Scientist: The target is a bacterial glutamyl-tRNA amidotransferase, or possibly one domain of it, and the binder is a 71-residue minibinder.

Target sequence: MLRNTLNAAMKESMKSGDKERLSAIRLILANVKQKDIDVRVTGNMEGISDTQILQVLQTMIKQRRDSIDLFDKGNRPDLIEKEQVEIAVIESFLPQQMTDAEIETAIRQAIQEMAAKTPQDMGRVMACLKDLYAGKMDFGKASLLVKQKLM

Starting binder: SREEIRRVLNRFFILFLKKSKAARARLALALDDDDDDDGDDVLESVRDALSYLIEIIEAARNYVQNKLKSQ

This is the structural model for those sequences.
Amino acid sequence: MLRNTLNAAMKESMKSGDKERLSAIRLILANVKQKDIDVRVTGNMEGISDTQILQVLQTMIKQRRDSIDLFDKGNRPDLIEKEQVEIAVIESFLPQQMTDAEIETAIRQAIQEMAAKTPQDMGRVMACLKDLYAGKMDFGKASLLVKQKLM
Amino acid sequence: SREEIRRVLNRFFILFLKKSKAARARLALALDDDDDDDGDDVLESVRDALSYLIEIIEAARNYVQNKLKSQ
Repeated sequence: MLRNTLNAAMKESMKSGDKERLSAIRLILANVKQKDIDVRVTGNMEGISDTQILQVLQTMIKQRRDSIDLFDKGNRPDLIEKEQVEIAVIESFLPQQMTDAEIETAIRQAIQEMAAKTPQDMGRVMACLKDLYAGKMDFGKASLLVKQKLM
Repeated sequence: SREEIRRVLNRFFILFLKKSKAARARLALALDDDDDDDGDDVLESVRDALSYLIEIIEAARNYVQNKLKSQ
């Protein structure tokens, strides 16, 4: 489903001549293809799921936000602007984002359902959150909150 | 502080390494796709990837230069 949306958006961007959008979508599809190849060794010949594609998109956004912070420290606002344009394109394929209150509630529910009590349980909690809320939640922020609650 | 400068420079180098690895993977995928008759597209992608790597290094150098000026 999301794979088809990305391919259709790529073809539309080619027709419209929107070079920045086309470039961003090509990067998305290249990352998805690499993950499709990676999972073949586990027997999955059909490719990654929509949930996993959403996780690819979130990783791409996180990396670009890290780049923006560094380019700010390097006094390169021109590069910041280019990164922001790419983030906007990637975000257009994500679902509506959760509020801070919704994230807090989801974390409490996941901790309770997994019977998580110690930092050793953090991996189980984060795997649950990533499976349920891919594309909707900042998992870097969520991991800090989970760690605080389990310590 | 010098500790802060060291940490920020390390982040620039980590970013460089991540982008270099991604560019290599993208190039390898493009070369494996025999259906593409588009050598110019591959070269343009390589040029863009190389240009981005240069920008990362130049931003890191600019950061260091700014810190040296503030001494």

What does the site look like?

Colleague: It is mostly helical. The binder's two helices initially cover the target's Leu70, Phe71 and Leu79, with salt bridges to nearby Asp69 and Arg76. All structures and changes in binding here are computed, and none is confirmed by measurement. Each variant is compared with the parent, the best design so far.

Scientist: What does Ala59→Asn + Asn62→His do in the binder's second helix?

Colleague: It ranks far lower. In the parent, Ala59 rests against the target's Phe71, and Asn62 hydrogen-bonds to the backbone of its Gly74. The variant has no reliable placement, so its contacts can't be read. Polar asparagine may suit that aromatic surface poorly.

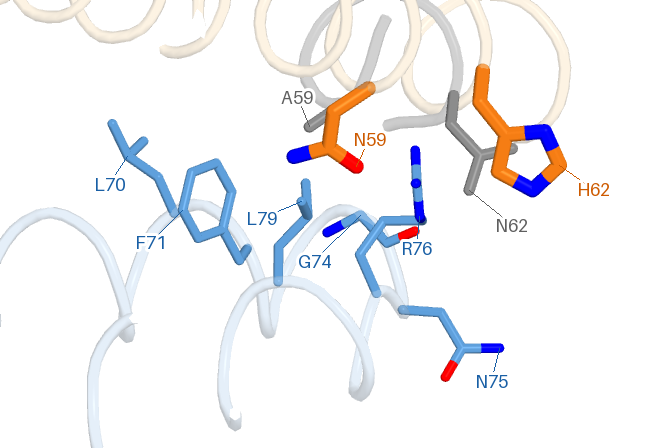
Ala59→Asn + Asn62→His near the target's Phe71 and Gly74, with old side chains gray, new ones orange and target residues blue. The close-ups each come from a single predicted structure, whose polar contacts are dashed; a bond that most other predictions lack is treated as absent in the text.

Scientist: And Ala25→Leu + Glu55→Ile, one in each helix?

Colleague: Computed binding goes down sharply. Leu25 reaches the target's Ala30 and Gln34, where alanine only grazed Gln34. Ile55 still meets the target's Leu79 but cannot replace glutamate's salt bridge to Arg76. That loss is a plausible cause, though neither mutation is isolated.

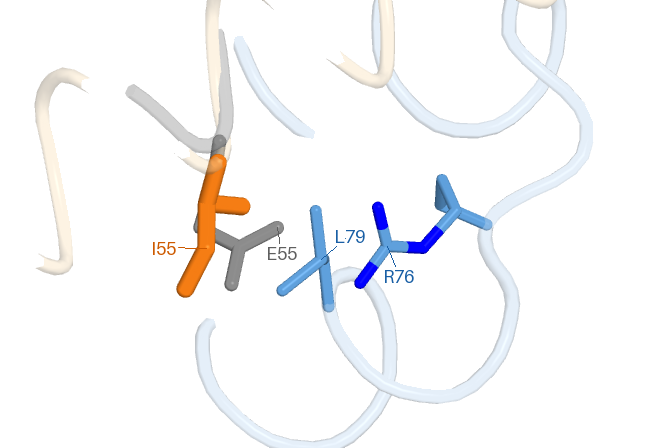
Glu55→Ile beside the target's Arg76 and Leu79.

Scientist: What about Phe12→Met alone, in the first helix?

Colleague: It is predicted to diminish binding greatly. Both side chains touch the target's Leu70, so the contacts don't explain it. A broad, rigid ring may cover that leucine better than a flexible chain.

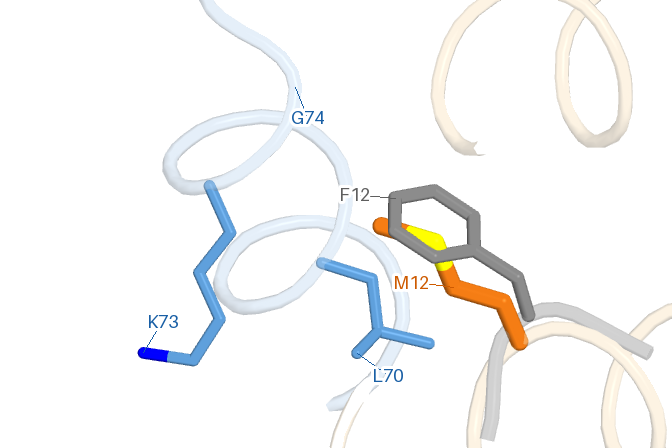
Phe12→Met with the target's Leu70, Lys73 and Gly74.

Scientist: How does Ala22→Glu + Asp41→Ser fare?

Colleague: It ranks higher and becomes the parent. Ala22 had no lasting contact, whereas Glu22 lies against the target's Leu27 and forms a salt bridge with its Arg64. Position 41 has no stable partner either way. Elsewhere, the binder's Lys19 pairs with Glu83, Leu15 reaches Phe71 and Tyr52 reaches Leu79. Glu22 looks the likelier contributor, but the mutations come together.

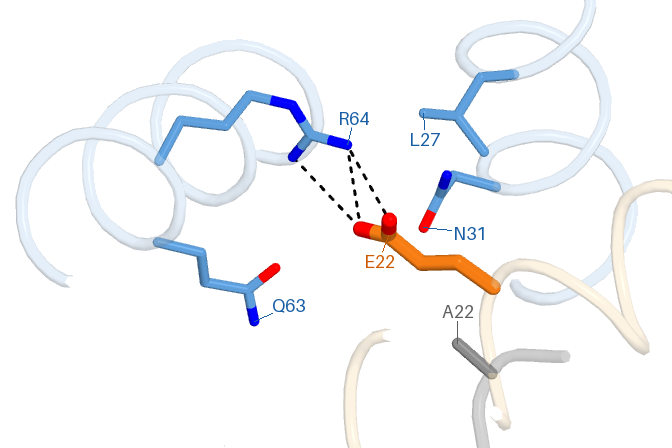
Ala22→Glu near the target's Leu27, Asn31 and Arg64.

Scientist: What happens with Ala59→Val + Asn62→His?

Colleague: Computed binding stays about level, so the parent stands. Val59 touches the target's Phe71 and now Arg76, while His62 gives up the hydrogen bond to Gly74. Since histidine is tolerated here, Asn59 is the stronger suspect for the earlier drop, although the parent differs.

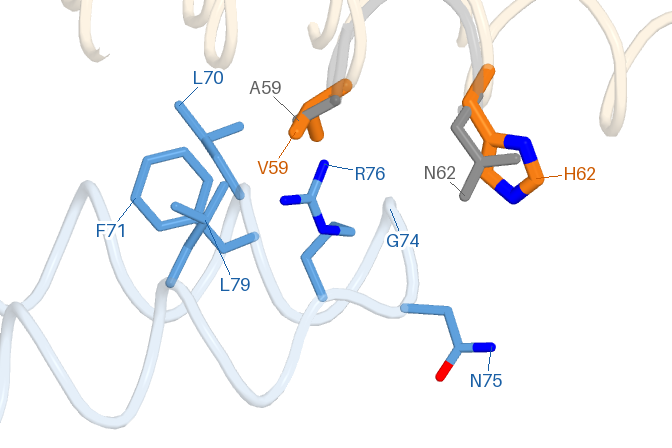
Ala59→Val + Asn62→His near the target's Phe71, Gly74 and Arg76.

Scientist: And Leu29→Asp + Asn62→Thr?

Colleague: It ranks about the same and isn't kept. The binder's Leu29 only brushed the target's Arg26 and Ala30, while aspartate forms a salt bridge with that arginine. Thr62 stays against Gly74 without the hydrogen bond, and the binder's Ala59 leaves Phe71. Gains and losses may cancel.

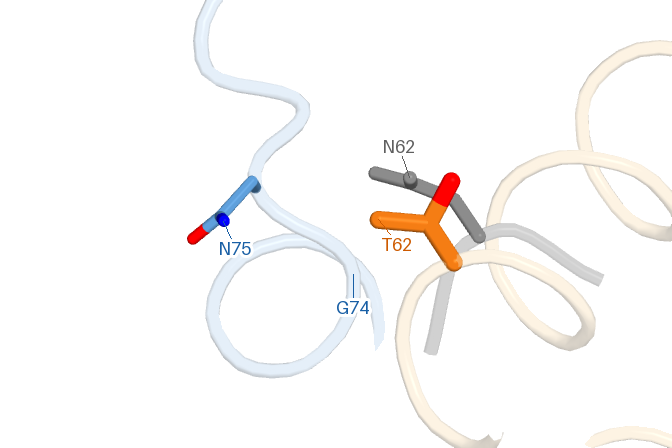
Asn62→Thr beside the target's Gly74 and Asn75.

Scientist: What about Arg26→Leu in the binder's first helix?

Colleague: This is predicted to boost binding, and it is carried forward. The arginine touched only the target's Leu27, whereas leucine also meets Ala30 and the target's own Arg26. A nonpolar side chain probably suits this patch, and it removes a positive charge near that arginine. The binder's Glu22 also gains a hydrogen bond to Asn31, and its Asp32 a salt bridge to Lys33.

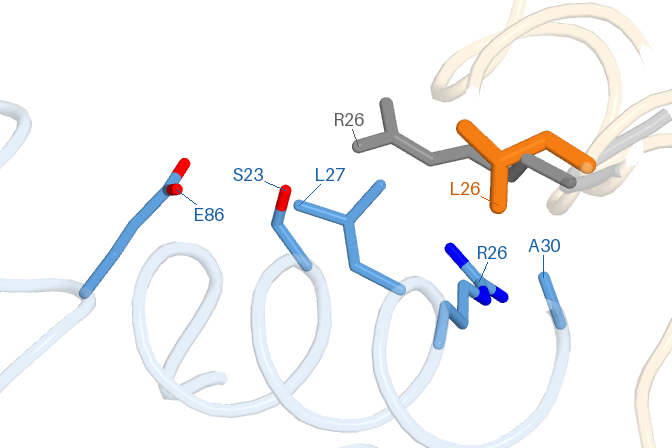
Arg26→Leu with the target's Arg26, Leu27 and Ala30.

Scientist: Does Leu29→Ile in the binder change anything?

Colleague: The ranking hardly moves, and the parent stays. Isoleucine keeps the contact with the target's Ala30 and adds one with the target's Leu29. The binder's Asp35 gains a salt bridge to Lys33, but its Lys19 loses the one to Glu83. Similar side chains seem interchangeable here.

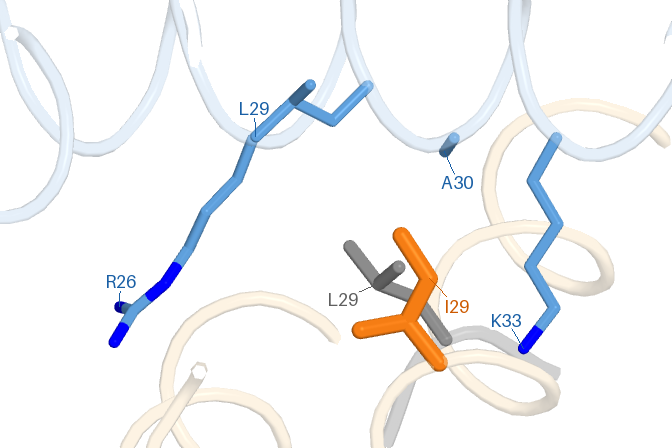
Leu29→Ile near the target's Leu29, Ala30 and Lys33.

Scientist: How about Val42→Ala + Ser45→Ala + Tyr52→Phe, all in the second helix?

Colleague: Computed binding is essentially unchanged, so these aren't kept. Val42 leaned on the target's Arg26 and Ser45 hydrogen-bonded to it, but the alanines scarcely reach it. Phe52 loses tyrosine's hydrogen bond to Glu83, stays on Phe71 and Leu79, and adds Lys82. Those hydrogen bonds appear dispensable in this combination.

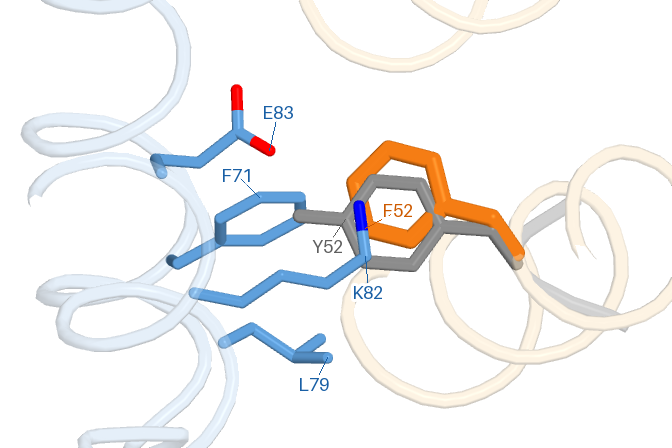
Tyr52→Phe with the target's Phe71, Leu79, Lys82 and Glu83.

Scientist: And Arg6→Ala + Ser20→Ala + Tyr52→Phe?

Colleague: That ranks far lower. Positions 6 and 20 have no lasting target contact before or after, yet Phe52 now loses touch with the target altogether. The binder's Glu22 also leaves Leu27, and its Asp36 leaves Lys11. Phe52 sat well in the previous variant, so the alanines may shift the binder indirectly, but the contacts don't show how.

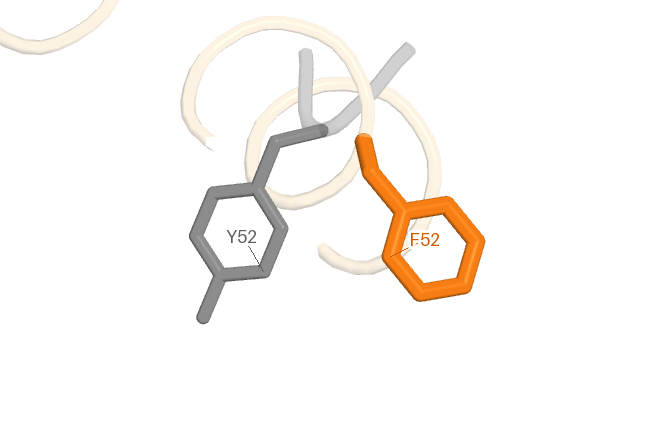
Tyr52→Phe with the old binder laid onto the new pose and no target residue close enough to draw.

Scientist: What does Lys19→Arg + Leu29→Val + Tyr52→Phe give?

Colleague: Computed binding goes up, making this the new parent. Lys19 paired with the target's Glu83, while Arg19 bridges both Glu83 and Glu86, despite the positive Arg64 and Lys82 nearby. Val29 keeps the contact with Ala30. Phe52 lacks the hydrogen bond but sits among Phe71, Leu79, Lys82 and Glu83, and the binder's Asp35 pairs with Lys33. Arginine's broad charged group may help, though no mutation can take sole credit.

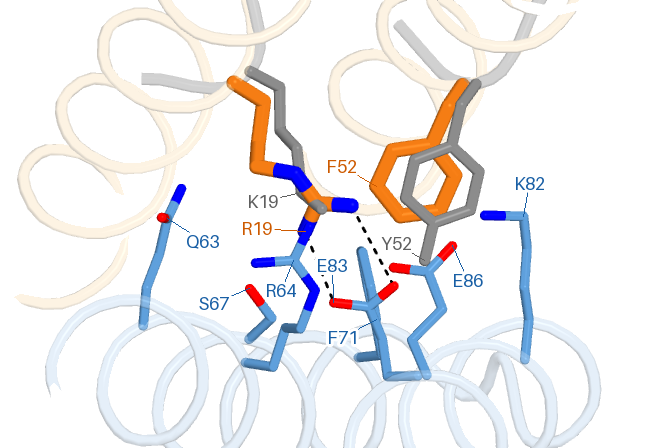
Tyr52→Phe + Lys19→Arg near the target's Phe71, Lys82, Glu83 and Glu86.

Scientist: What about Phe12→Met + Lys18→Ala?

Colleague: The pair is predicted to diminish binding. Met12 still touches the target's Leu70, but Ala18 nearly loses the contact lysine made with Gln63. The binder's Asn62 also loses its hydrogen bond to Gly74. Methionine alone ranked lower earlier, so Lys18's own importance is uncertain.

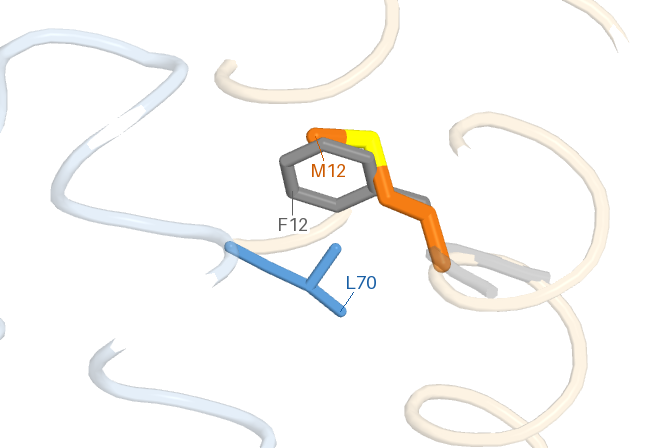
Phe12→Met beside the target's Leu70.

Scientist: And Phe12→Trp + Ala25→Val + Ser41→Asn?

Colleague: This variant ranks lower. Trp12 extends beyond the target's Leu70 to Phe71 and Gly74, and Val25 adds Gln34 to Ala30. However, Asn41 drops the hydrogen bond that Ser41 makes to the target's Arg26 in this parent. The binder's Glu22 also loses Asn31, and its Leu26 loses Ala30. Extra bulk may be nudging the first helix out of place.

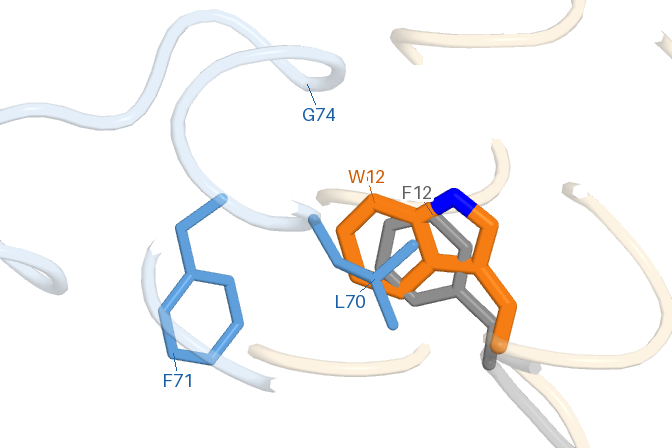
Phe12→Trp with the target's Leu70, Phe71 and Gly74.

Scientist: How does Phe12→Val do by itself?

Colleague: Computed binding goes down. Valine still touches the target's Leu70 but presumably covers less of it, and it favors helices less. The binder's Asp32 also stops resting against Lys33. As with methionine, being nonpolar doesn't seem to be enough.

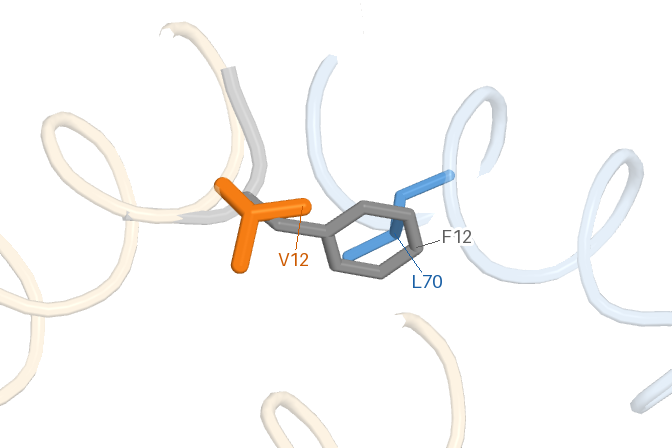
Phe12→Val beside the target's Leu70.

Scientist: What happens with Ala25→Tyr + Glu55→Phe + Ala59→Leu?

Colleague: It is predicted to diminish binding severely. Tyr25 spreads from the target's Ala30 to Asn31 and Gln34, and Leu59 from Phe71 to Gly74 and Arg76. Phe55 keeps Leu79 but forfeits the Arg76 salt bridge, while the binder's Val8 and Asp35 lose Lys73 and Lys33, respectively. Crowding, the missing charge or both could be responsible.

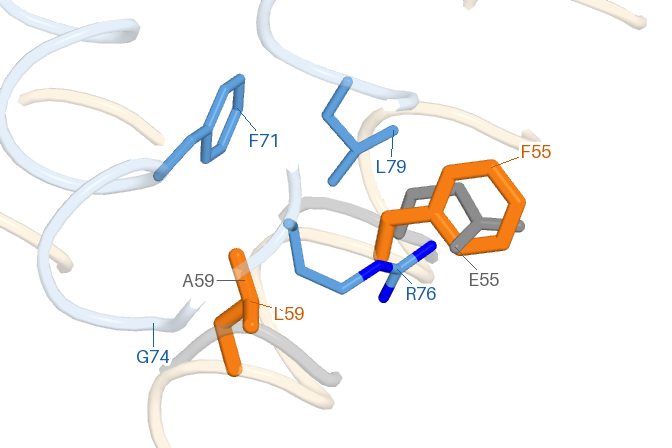
Ala59→Leu + Glu55→Phe near the target's Phe71, Gly74, Arg76 and Leu79.

Scientist: And Leu15→Tyr in the first helix?

Colleague: It ranks about level with the parent, which stays. Leucine touched the target's Ser67, Leu70 and Phe71. Tyrosine trades Leu70 for Gln63 and hydrogen-bonds to Glu83, but the binder's Glu22 loses Leu27 and Asn31. The ring seems to rearrange the interface without a net gain.

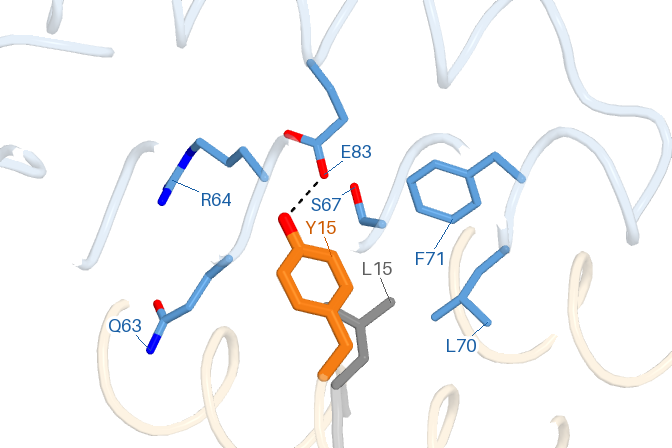
Leu15→Tyr among the target's Gln63, Ser67, Leu70, Phe71 and Glu83.

Scientist: Which design comes out best overall?

Colleague: The one carrying Lys19→Arg + Ala22→Glu + Arg26→Leu + Leu29→Val + Asp41→Ser + Tyr52→Phe. It ranks far higher than the start, and its interface is predicted with confidence.

Final binder: SREEIRRVLNRFFILFLKRSKEARALLAVALDDDDDDDGDSVLESVRDALSFLIEIIEAARNYVQNKLKSQ

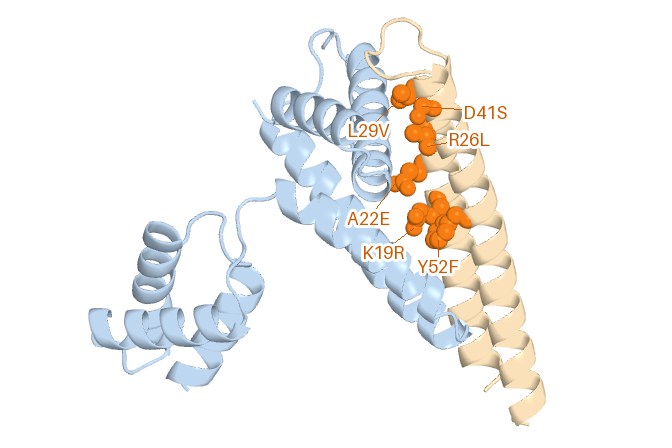
The final complex, with the target pale blue, the binder pale orange and side chains that differ from the start as orange spheres.

Scientist: So what does this target want from a binder?

Colleague: The predictions favor a nonpolar core, with the binder's Phe12, Leu15, Phe52, Ile56 and Ala59 covering the target's Leu70, Phe71 and Leu79. Single mutations give the clearest support to phenylalanine at binder position 12 and to leucine over arginine at 26, beside the target's Ala30.

Around that core they favor complementary charges. The binder's Glu22 meets Arg64, Arg19 meets Glu83 and Glu86, Arg11 meets Asp69, and Glu55 and Glu58 meet Arg76. Aspartates in the binder's loop pair with the target's Lys11, Arg26 and Lys33. Binder positions 15, 29 and 62 tolerate some variety.

The predictions argue against replacing the binder's Phe12. More tentatively, since those mutations come in combinations, they disfavor enlarging its Ala25, making Glu55 nonpolar or putting asparagine at 59. Larger side chains that touch more of the target don't necessarily rank higher.